# An antibody Fv against an Arf-GAP domain, replacement by replacement

The surface this antibody covers is built around a short helix with exposed isoleucine and leucine side chains. A loop carrying histidine and isoleucine follows the helix, and nearby lie a small hydrophobic patch and a loop bearing an aspartate. The target is an Arf-GAP domain-containing protein from rosids, possibly just one domain of it.

Target sequence: MNEKASVTKELNARHRKIIEGLLKLPENRECADCKAKGPRWASVNLGIFICMQCSGIHRSLGVHISKVRSATLDTWLPEQVAFIQCKLFVRS

Starting Fv: VH: QVELVQSGAEVKKPGESLKISCKGSGYTSTGSIFGWVRQAPGKGLEWMGIIFPKYGIIRYSPSFQGQVTISADKSISTAYLQWSSLKASDTAMYYCARRGFSPSEGRKVYWGQGTLVTVSS VL: DIALTQPASVSGSPGQSITISCTGTSSDDVDFDLVSWYQQHPGKAPKLMIYEATKRPSGVSNRFSGSKSGNTASLTISGLQAEDEADYYCSSPARSVDTHVFGGGTKLTVL

This is the structural model for those sequences.
Amino acid sequence: MNEKASVTKELNARHRKIIEGLLKLPENRECADCKAKGPRWASVNLGIFICMQCSGIHRSLGVHISKVRSATLDTWLPEQVAFIQCKLFVRS
Amino acid sequence: QVELVQSGAEVKKPGESLKISCKGSGYTSTGSIFGWVRQAPGKGLEWMGIIFPKYGIIRYSPSFQGQVTISADKSISTAYLQWSSLKASDTAMYYCARRGFSPSEGRKVYWGQGTLVTVSS
Amino acid sequence: DIALTQPASVSGSPGQSITISCTGTSSDDVDFDLVSWYQQHPGKAPKLMIYEATKRPSGVSNRFSGSKSGNTASLTISGLQAEDEADYYCSSPARSVDTHVFGGGTKLTVL
């Protein structure tokens, strides 16, 4: 059973708006690993935004190290959204 | 050229502590993940754990959780593997392995030469 | 428990092709898109031969190829040569648990 199936359309829409706002922050305008502009992927357990090339690298590590989600296309769990918001707040 | 150089062979007695090292060079410091792998005499490879210093991630295989400590010093590109009290069953070759995160290097794995640890009374 | 099962040994003659299998015990335990293969000569560190199931790093002979199907990854060595005699290990991160695993290893003998 996929945990993402429990996220309603309404909750997902709210999550997308939150994530879009986070992507606009200055610290998230470049990939955390290679500095490529406009990252559209994330490691939701590391709390970073990354480019498509680096997302592939992170996926190759396995989910025990990095859990990759698209910032624009994937459904995130509520705890994943809360975590990345919290981590960015503490860092700033 | 990526190079991983491990500390020299060790001969220890049960109950002694030990910290071995793996120093990397020949790559840009964009971030590294270091892994430690054990190979007991005549046996296969066993994953012990990894450290991702850039993001503060340390993960242990269940078989080694609580048995060893993995750490790193980012400033000198060095990973460490440490025992507080060695057992005879810790006799093995220990390899470090490194993976970088640049687009040009991001899926390559490089290995150190190994550190032989012998624990006997 | 997550396990990757390899044959203990395989053998072949120079010029032949051989295949080493790496089989998971459960359909969801191992991400076979992420299987790596390592070659280890006696007394030497392992060397990466294949990553992400099918990809070769630069400097690795195209005689080495990887494939996957279902719960099995395979390493194929064509045009077998004496220097290919070594131990071979598959490896993969676990798909659904917080761990990583090596196969038990396969000794390749070139006769």

The structures and binding effects described here may look plausible, but all were computed and none was measured. Residues are numbered sequentially along each chain, without an antibody numbering scheme.

In the starting model, heavy-chain CDR-H2 reached target D33, L46, I48 and I65, while CDR-H3 lay along the helix from Q53 to L61. The light chain met target S60, G62 and H64. Each step was made from, and compared with, the baseline, meaning the best design so far.

Step 1. Heavy-chain Y55F + light-chain L34Q was disfavored by the calculation and set aside. Phenylalanine still rested against target L46 and I48 but lacked the hydroxyl that had hydrogen-bonded to D33, and heavy-chain K54 lost its bond to the target A32 backbone. The glutamine kept leucine's contact with target S60 and added R59. Weaker polar anchoring could explain the result, though neither replacement was tested alone.

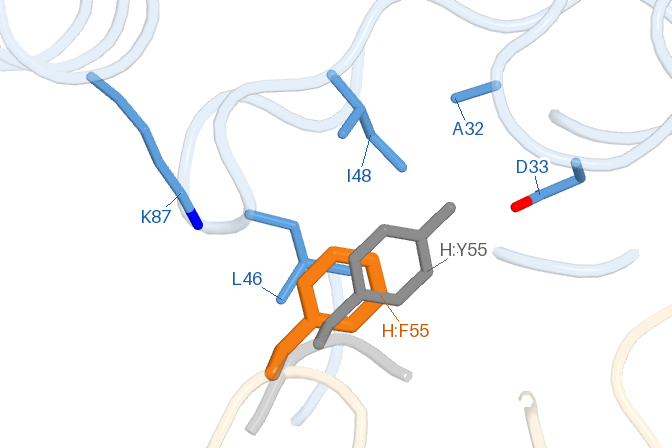
Heavy-chain Y55F near target A32, D33, L46 and I48, with the old side chain gray, the new one orange and target residues blue. Each close-up shows one of several predicted models, with close polar atoms joined by dashes; a bond that most other predictions lack is treated as absent in the text.

Step 2. Heavy-chain Y55K + light-chain P93Y underperformed badly in silico, and the baseline stayed. The variant could not be placed reliably on the target, so its contacts are unknown. Lysine removed an aromatic ring from target L46 and I48, while tyrosine put bulk where a compact proline had met target G62. Either might have disturbed the fit.

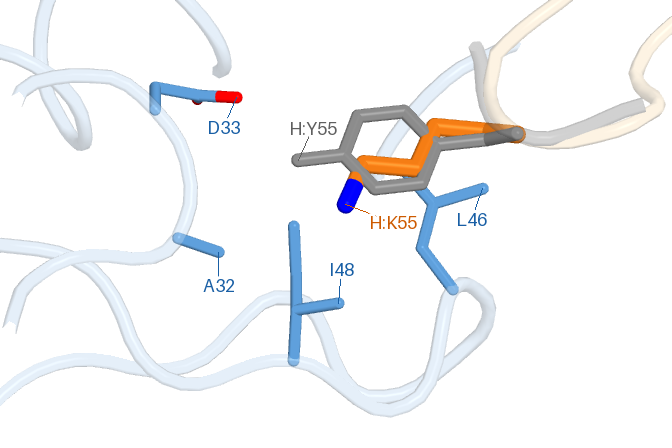
Heavy-chain Y55K, laid onto the baseline pose, beside target A32, D33, L46 and I48.

Step 3. With heavy-chain Y55F + P103T, predicted binding was about the same, and the pair was not kept. The hydrogen bond from position 55 to target D33 vanished again, and threonine only grazed target Q53, where proline had pressed against both C34 and Q53. New contacts from heavy-chain F52, R99 and F101 to the target helix may have compensated. The tyrosine hydroxyl thus appeared dispensable in at least one setting.

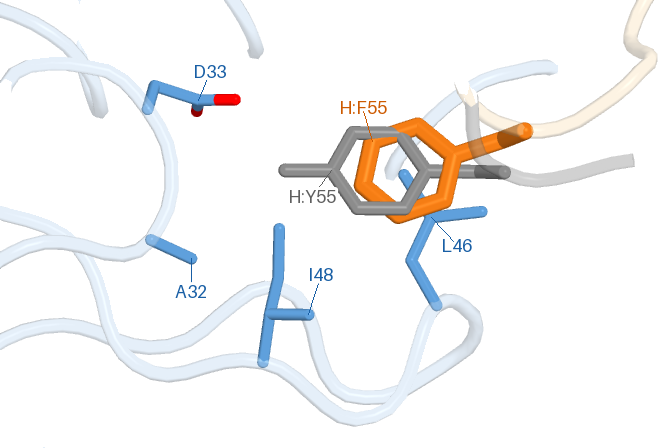
Heavy-chain Y55F with target A32, D33, L46 and I48.

Step 4. Heavy-chain F52M was predicted to bind more tightly and became the baseline. Phenylalanine had only brushed target I65, whereas methionine lay lightly against H58, L61 and I65. A flexible hydrophobic side chain may have settled more easily between helix and loop, but such faint contacts do not fully explain the gain.

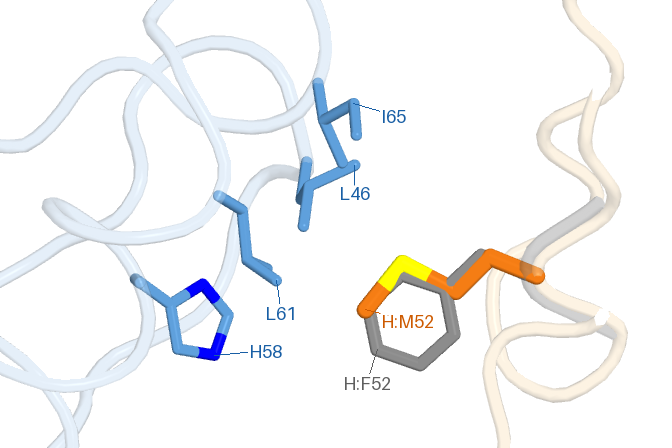
Heavy-chain F52M among target L46, H58, L61 and I65.

Step 5. Light-chain P93Y + R95S made the modelled interface deteriorate sharply and was dropped. Tyrosine reached target H64 as well as G62, while serine gave up arginine's contact with target V63. Across the site, heavy-chain M52 and R59 gained packing, but heavy-chain K54 lost its salt bridge to target D33. The larger ring may have shifted the antibody, although the missing arginine could also have mattered.

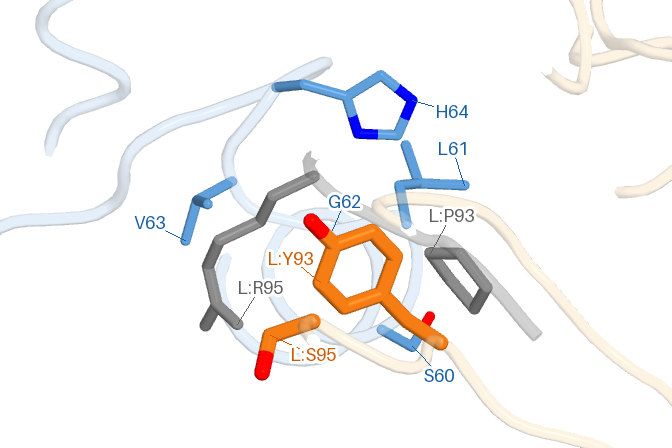
Light-chain P93Y + R95S beside the target stretch from S60 to H64.

Step 6. The calculation disfavored heavy-chain I50F + light-chain E52D, leaving the baseline in place. Phenylalanine touched target I65 just as isoleucine had, and the shorter aspartate largely withdrew from target S60. Heavy-chain Y55 came off target L46, and heavy-chain K54 exchanged its salt bridge with target D33 for a position near target K35. That meeting of positive charges probably added to the cost.

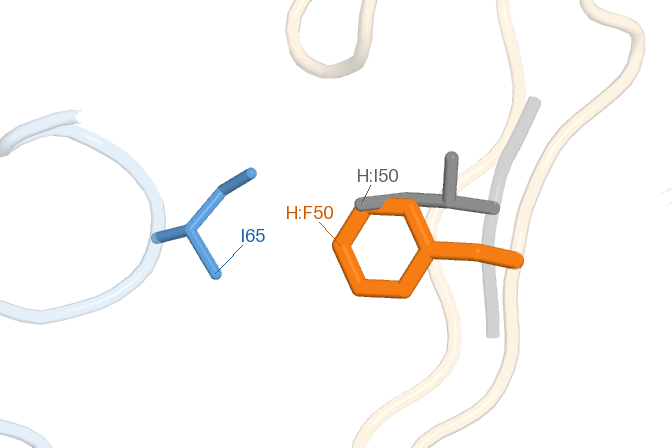
Heavy-chain I50F next to target I65.

Step 7. Heavy-chain G106L was predicted to bind more weakly and was not retained. Glycine had scarcely reached target I57, while leucine lay against both Q53 and I57. However, heavy-chain P103 lost its hold on target C34 and Q53, and heavy-chain K54 again left its salt bridge and approached target K35. The new side chain seems to have won its packing by displacing existing contacts.

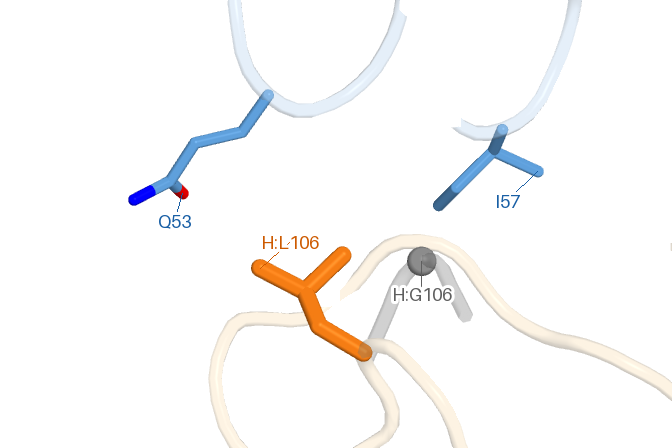
Heavy-chain G106L at target Q53 and I57, with the old binder laid onto the new pose.

Step 8. Light-chain P93H underperformed in silico, so proline remained. Histidine met the same target residue, G62. Elsewhere, heavy-chain T30 and F101 gained contacts, but the heavy-chain K54 salt bridge disappeared and heavy-chain P103 left target C54. Tested alone, this replacement suggests that a compact, rigid residue suits the spot better than an aromatic ring, in keeping with steps 2 and 5.

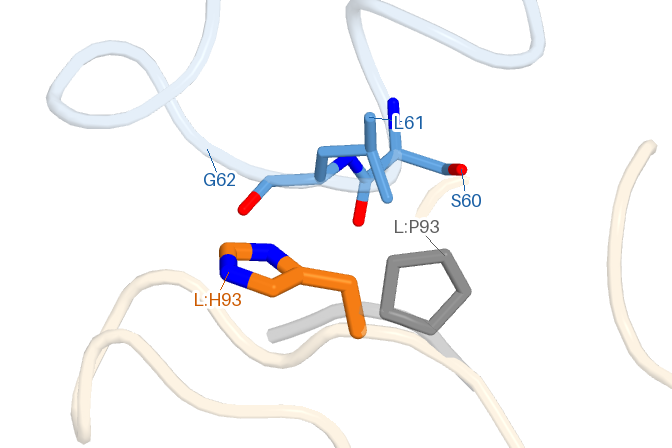
Light-chain P93H near target S60, L61 and G62, with the old binder laid onto the new pose.

Step 9. With heavy-chain R59Q + P103T, the modelled interface deteriorated, and both replacements were discarded. Glutamine preserved arginine's hydrogen bond to the target H64 backbone and added packing there. Threonine touched only target Q53, where this baseline's proline had covered C34, Q53, C54 and I57. That loss is a plausible cause, but P103T was also part of the neutral step 3, so removing the arginine may have contributed.

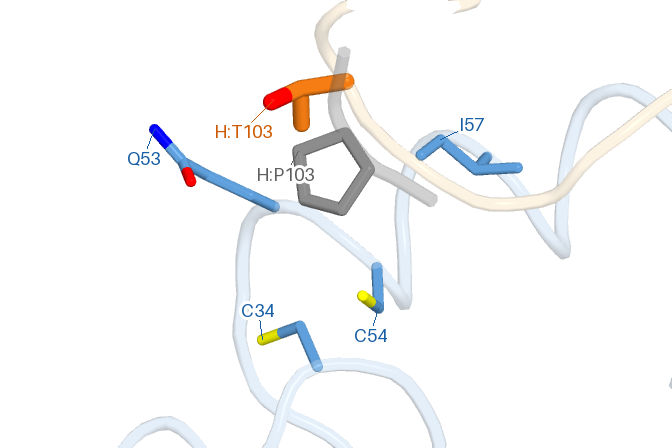
Heavy-chain P103T facing target C34, Q53, C54 and I57.

Step 10. Heavy-chain R107S was disfavored by the calculation and went no further. Arginine had lain against target I57, while serine made no lasting contact. Heavy-chain R99 and F101 moved onto that isoleucine, but heavy-chain K54 lost its salt bridge and heavy-chain P103 its contact with target C54. Arginine's long hydrocarbon stem can serve as a packing surface, which serine was probably too short to supply.

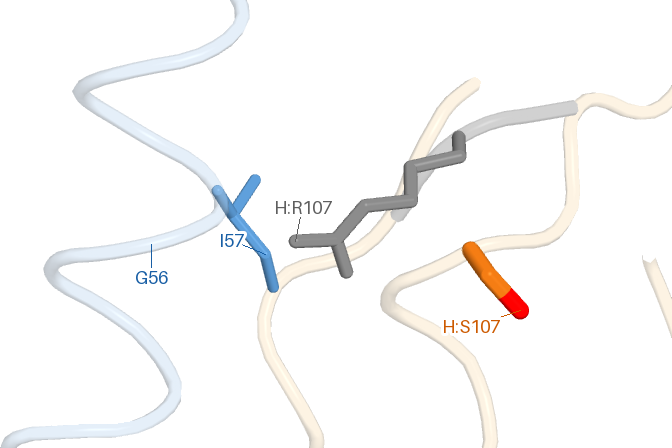
Heavy-chain R107S beside target G56 and I57.

Step 11. Heavy-chain F101Q + G106F was predicted to bind far more weakly, and the baseline held. Glutamine turned a packing contact with target D33 into a hydrogen bond, and the new ring at 106 spread over target I57, S60 and L61. Meanwhile, heavy-chain K54 lost its salt bridge and heavy-chain R99 its bond to target S60. Crowding at 106 would fit step 7, but its effect cannot be separated from losing the ring at 101.

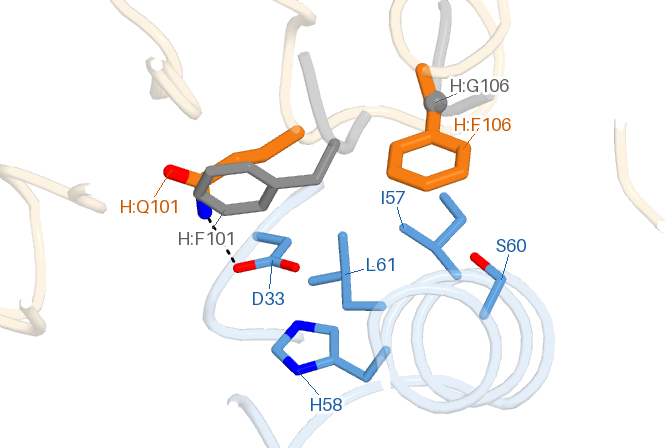
Heavy-chain F101Q + G106F with target D33, I57, H58, S60 and L61.

Step 12. Heavy-chain G106S underperformed in silico and was left behind. In place of glycine's faint touch on target I57, serine made a hydrogen bond to target Q53, with nothing lost elsewhere. The contacts do not explain this outcome. Since even a small side chain was disfavored, the loop may depend on backbone angles that glycine adopts most easily.

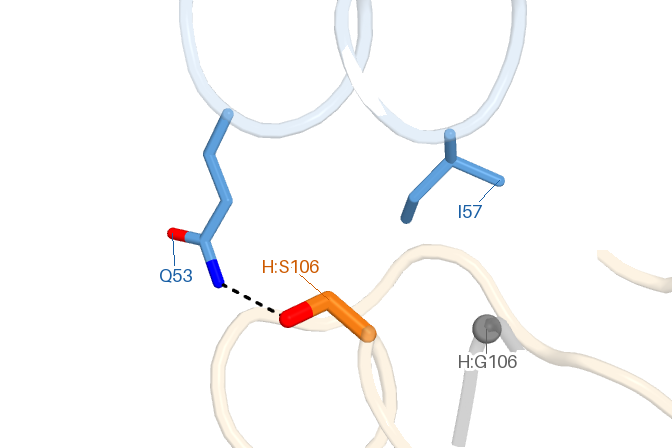
Heavy-chain G106S near target Q53 and I57.

Step 13. Heavy-chain G31S + R99I improved the modelled interface, and both were carried forward. Where glycine had made no stable contact, serine nestled against target D33 and hydrogen-bonded to it. Isoleucine gave up arginine's bond to target S60 and contact with L61 for nonpolar packing on target I57. Heavy-chain M52, Y55 and R59 gained contacts, although K54 lost its salt bridge and P103 some packing. Both new side chains suit their partners chemically, so neither can take sole credit.

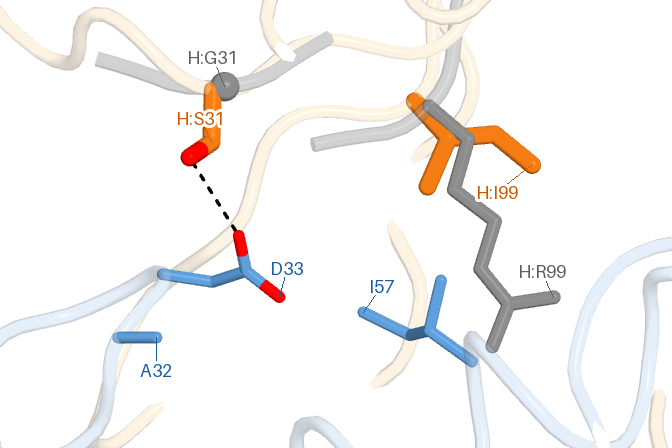
Heavy-chain G31S + R99I with target A32, D33 and I57, the old binder laid onto the new pose.

Step 14. The calculation strongly disfavored heavy-chain S31K + Y55L, and the baseline was unchanged. No dependable bound structure emerged. Both old side chains had hydrogen-bonded to target D33, and the tyrosine had also covered L46 and I48. Removing them together probably undermined this part of the site, even though lysine offered a charge complementary to the aspartate.

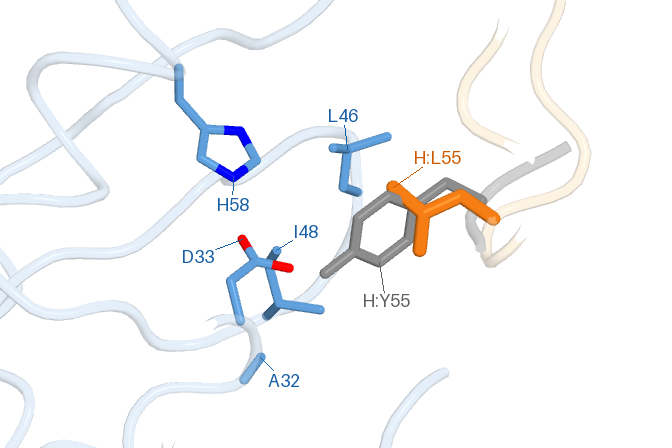
Heavy-chain Y55L, laid onto the baseline pose, near target D33, L46, I48 and H58.

Step 15. Heavy-chain M52F + light-chain D98P outperformed the baseline in silico and took its place. The restored phenylalanine contacted target H58 as well as L61, and proline sat against target H64 as aspartate had. Heavy-chain K54 regained its salt bridge, while light-chain L34 left target S60. Proline may have stiffened its loop, or the altered surroundings may have suited phenylalanine better than in step 4. The pair does not distinguish these explanations.

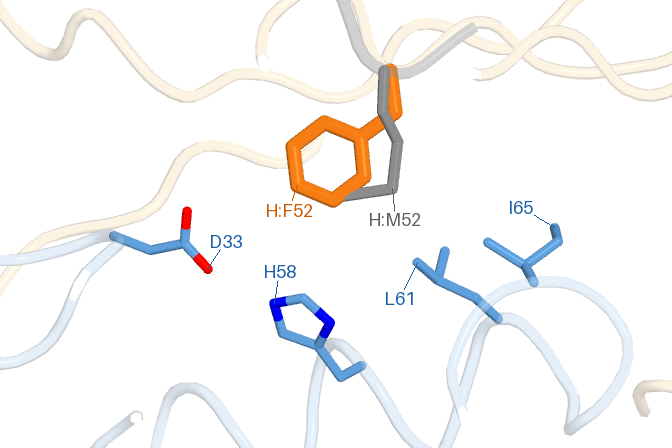
Heavy-chain M52F among target D33, H58, L61 and I65.

Step 16. Heavy-chain K54Y was predicted to bind much more weakly and was not adopted. Lysine had bonded to the target A32 backbone and paired with D33, while the tyrosine variant gave no trustworthy pose. A bulky, neutral ring probably could not fill that polar role. The salt bridge alone is unlikely to be the whole reason, since step 13 was favored despite losing it.

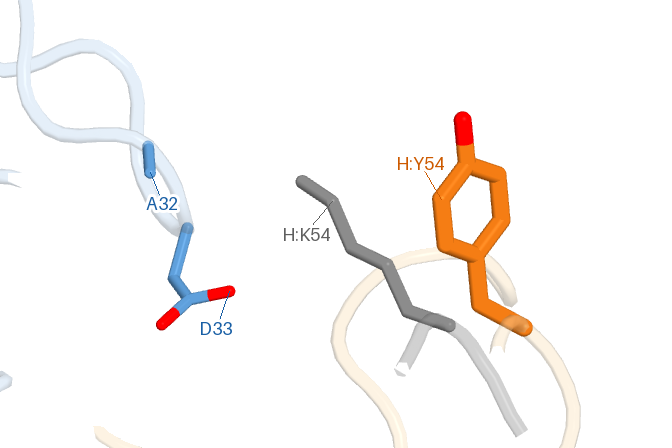
Heavy-chain K54Y, laid onto the baseline pose, beside target A32 and D33.

The best design overall came from step 15, and the calculation favored it over the start by a large margin, with a confidently modelled interface. It carried heavy-chain G31S + R99I and light-chain D98P, heavy-chain position 52 having returned to phenylalanine.

Final Fv: VH: QVELVQSGAEVKKPGESLKISCKGSGYTSTSSIFGWVRQAPGKGLEWMGIIFPKYGIIRYSPSFQGQVTISADKSISTAYLQWSSLKASDTAMYYCARIGFSPSEGRKVYWGQGTLVTVSS VL: DIALTQPASVSGSPGQSITISCTGTSSDDVDFDLVSWYQQHPGKAPKLMIYEATKRPSGVSNRFSGSKSGNTASLTISGLQAEDEADYYCSSPARSVPTHVFGGGTKLTVL

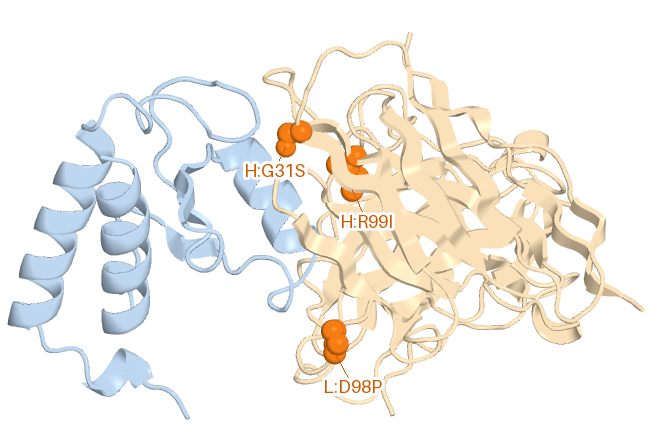
The whole final complex, with the target pale blue, the binder pale orange and side chains that differ from the start as orange spheres.

Against this target, the predictions favor surrounding D33 with hydrogen-bond donors: a small hydroxyl at heavy-chain 31, lysine at 54, and a tyrosine at 55 whose ring also covers target L46 and I48. Along the target helix, they favor nonpolar packing from heavy-chain I99 and F101, a long arginine at 107, and methionine or phenylalanine at 52 depending on context. Heavy-chain P103 sits against target C34. Facing target G62 and H64, the favored design has compact prolines at light-chain 93 and 98, though the replacement at 98, like those at heavy-chain 31 and 99, was only tested in a pair.

The predictions argue against replacing glycine at heavy-chain 106, putting aromatic rings at light-chain 93 or heavy-chain 54, and shortening heavy-chain 107. Variants lacking a ring at heavy-chain 55 or 101 also fared poorly, always alongside another replacement. An added contact was often not enough to improve predicted binding, so each should be weighed against what it displaces across the rest of the interface.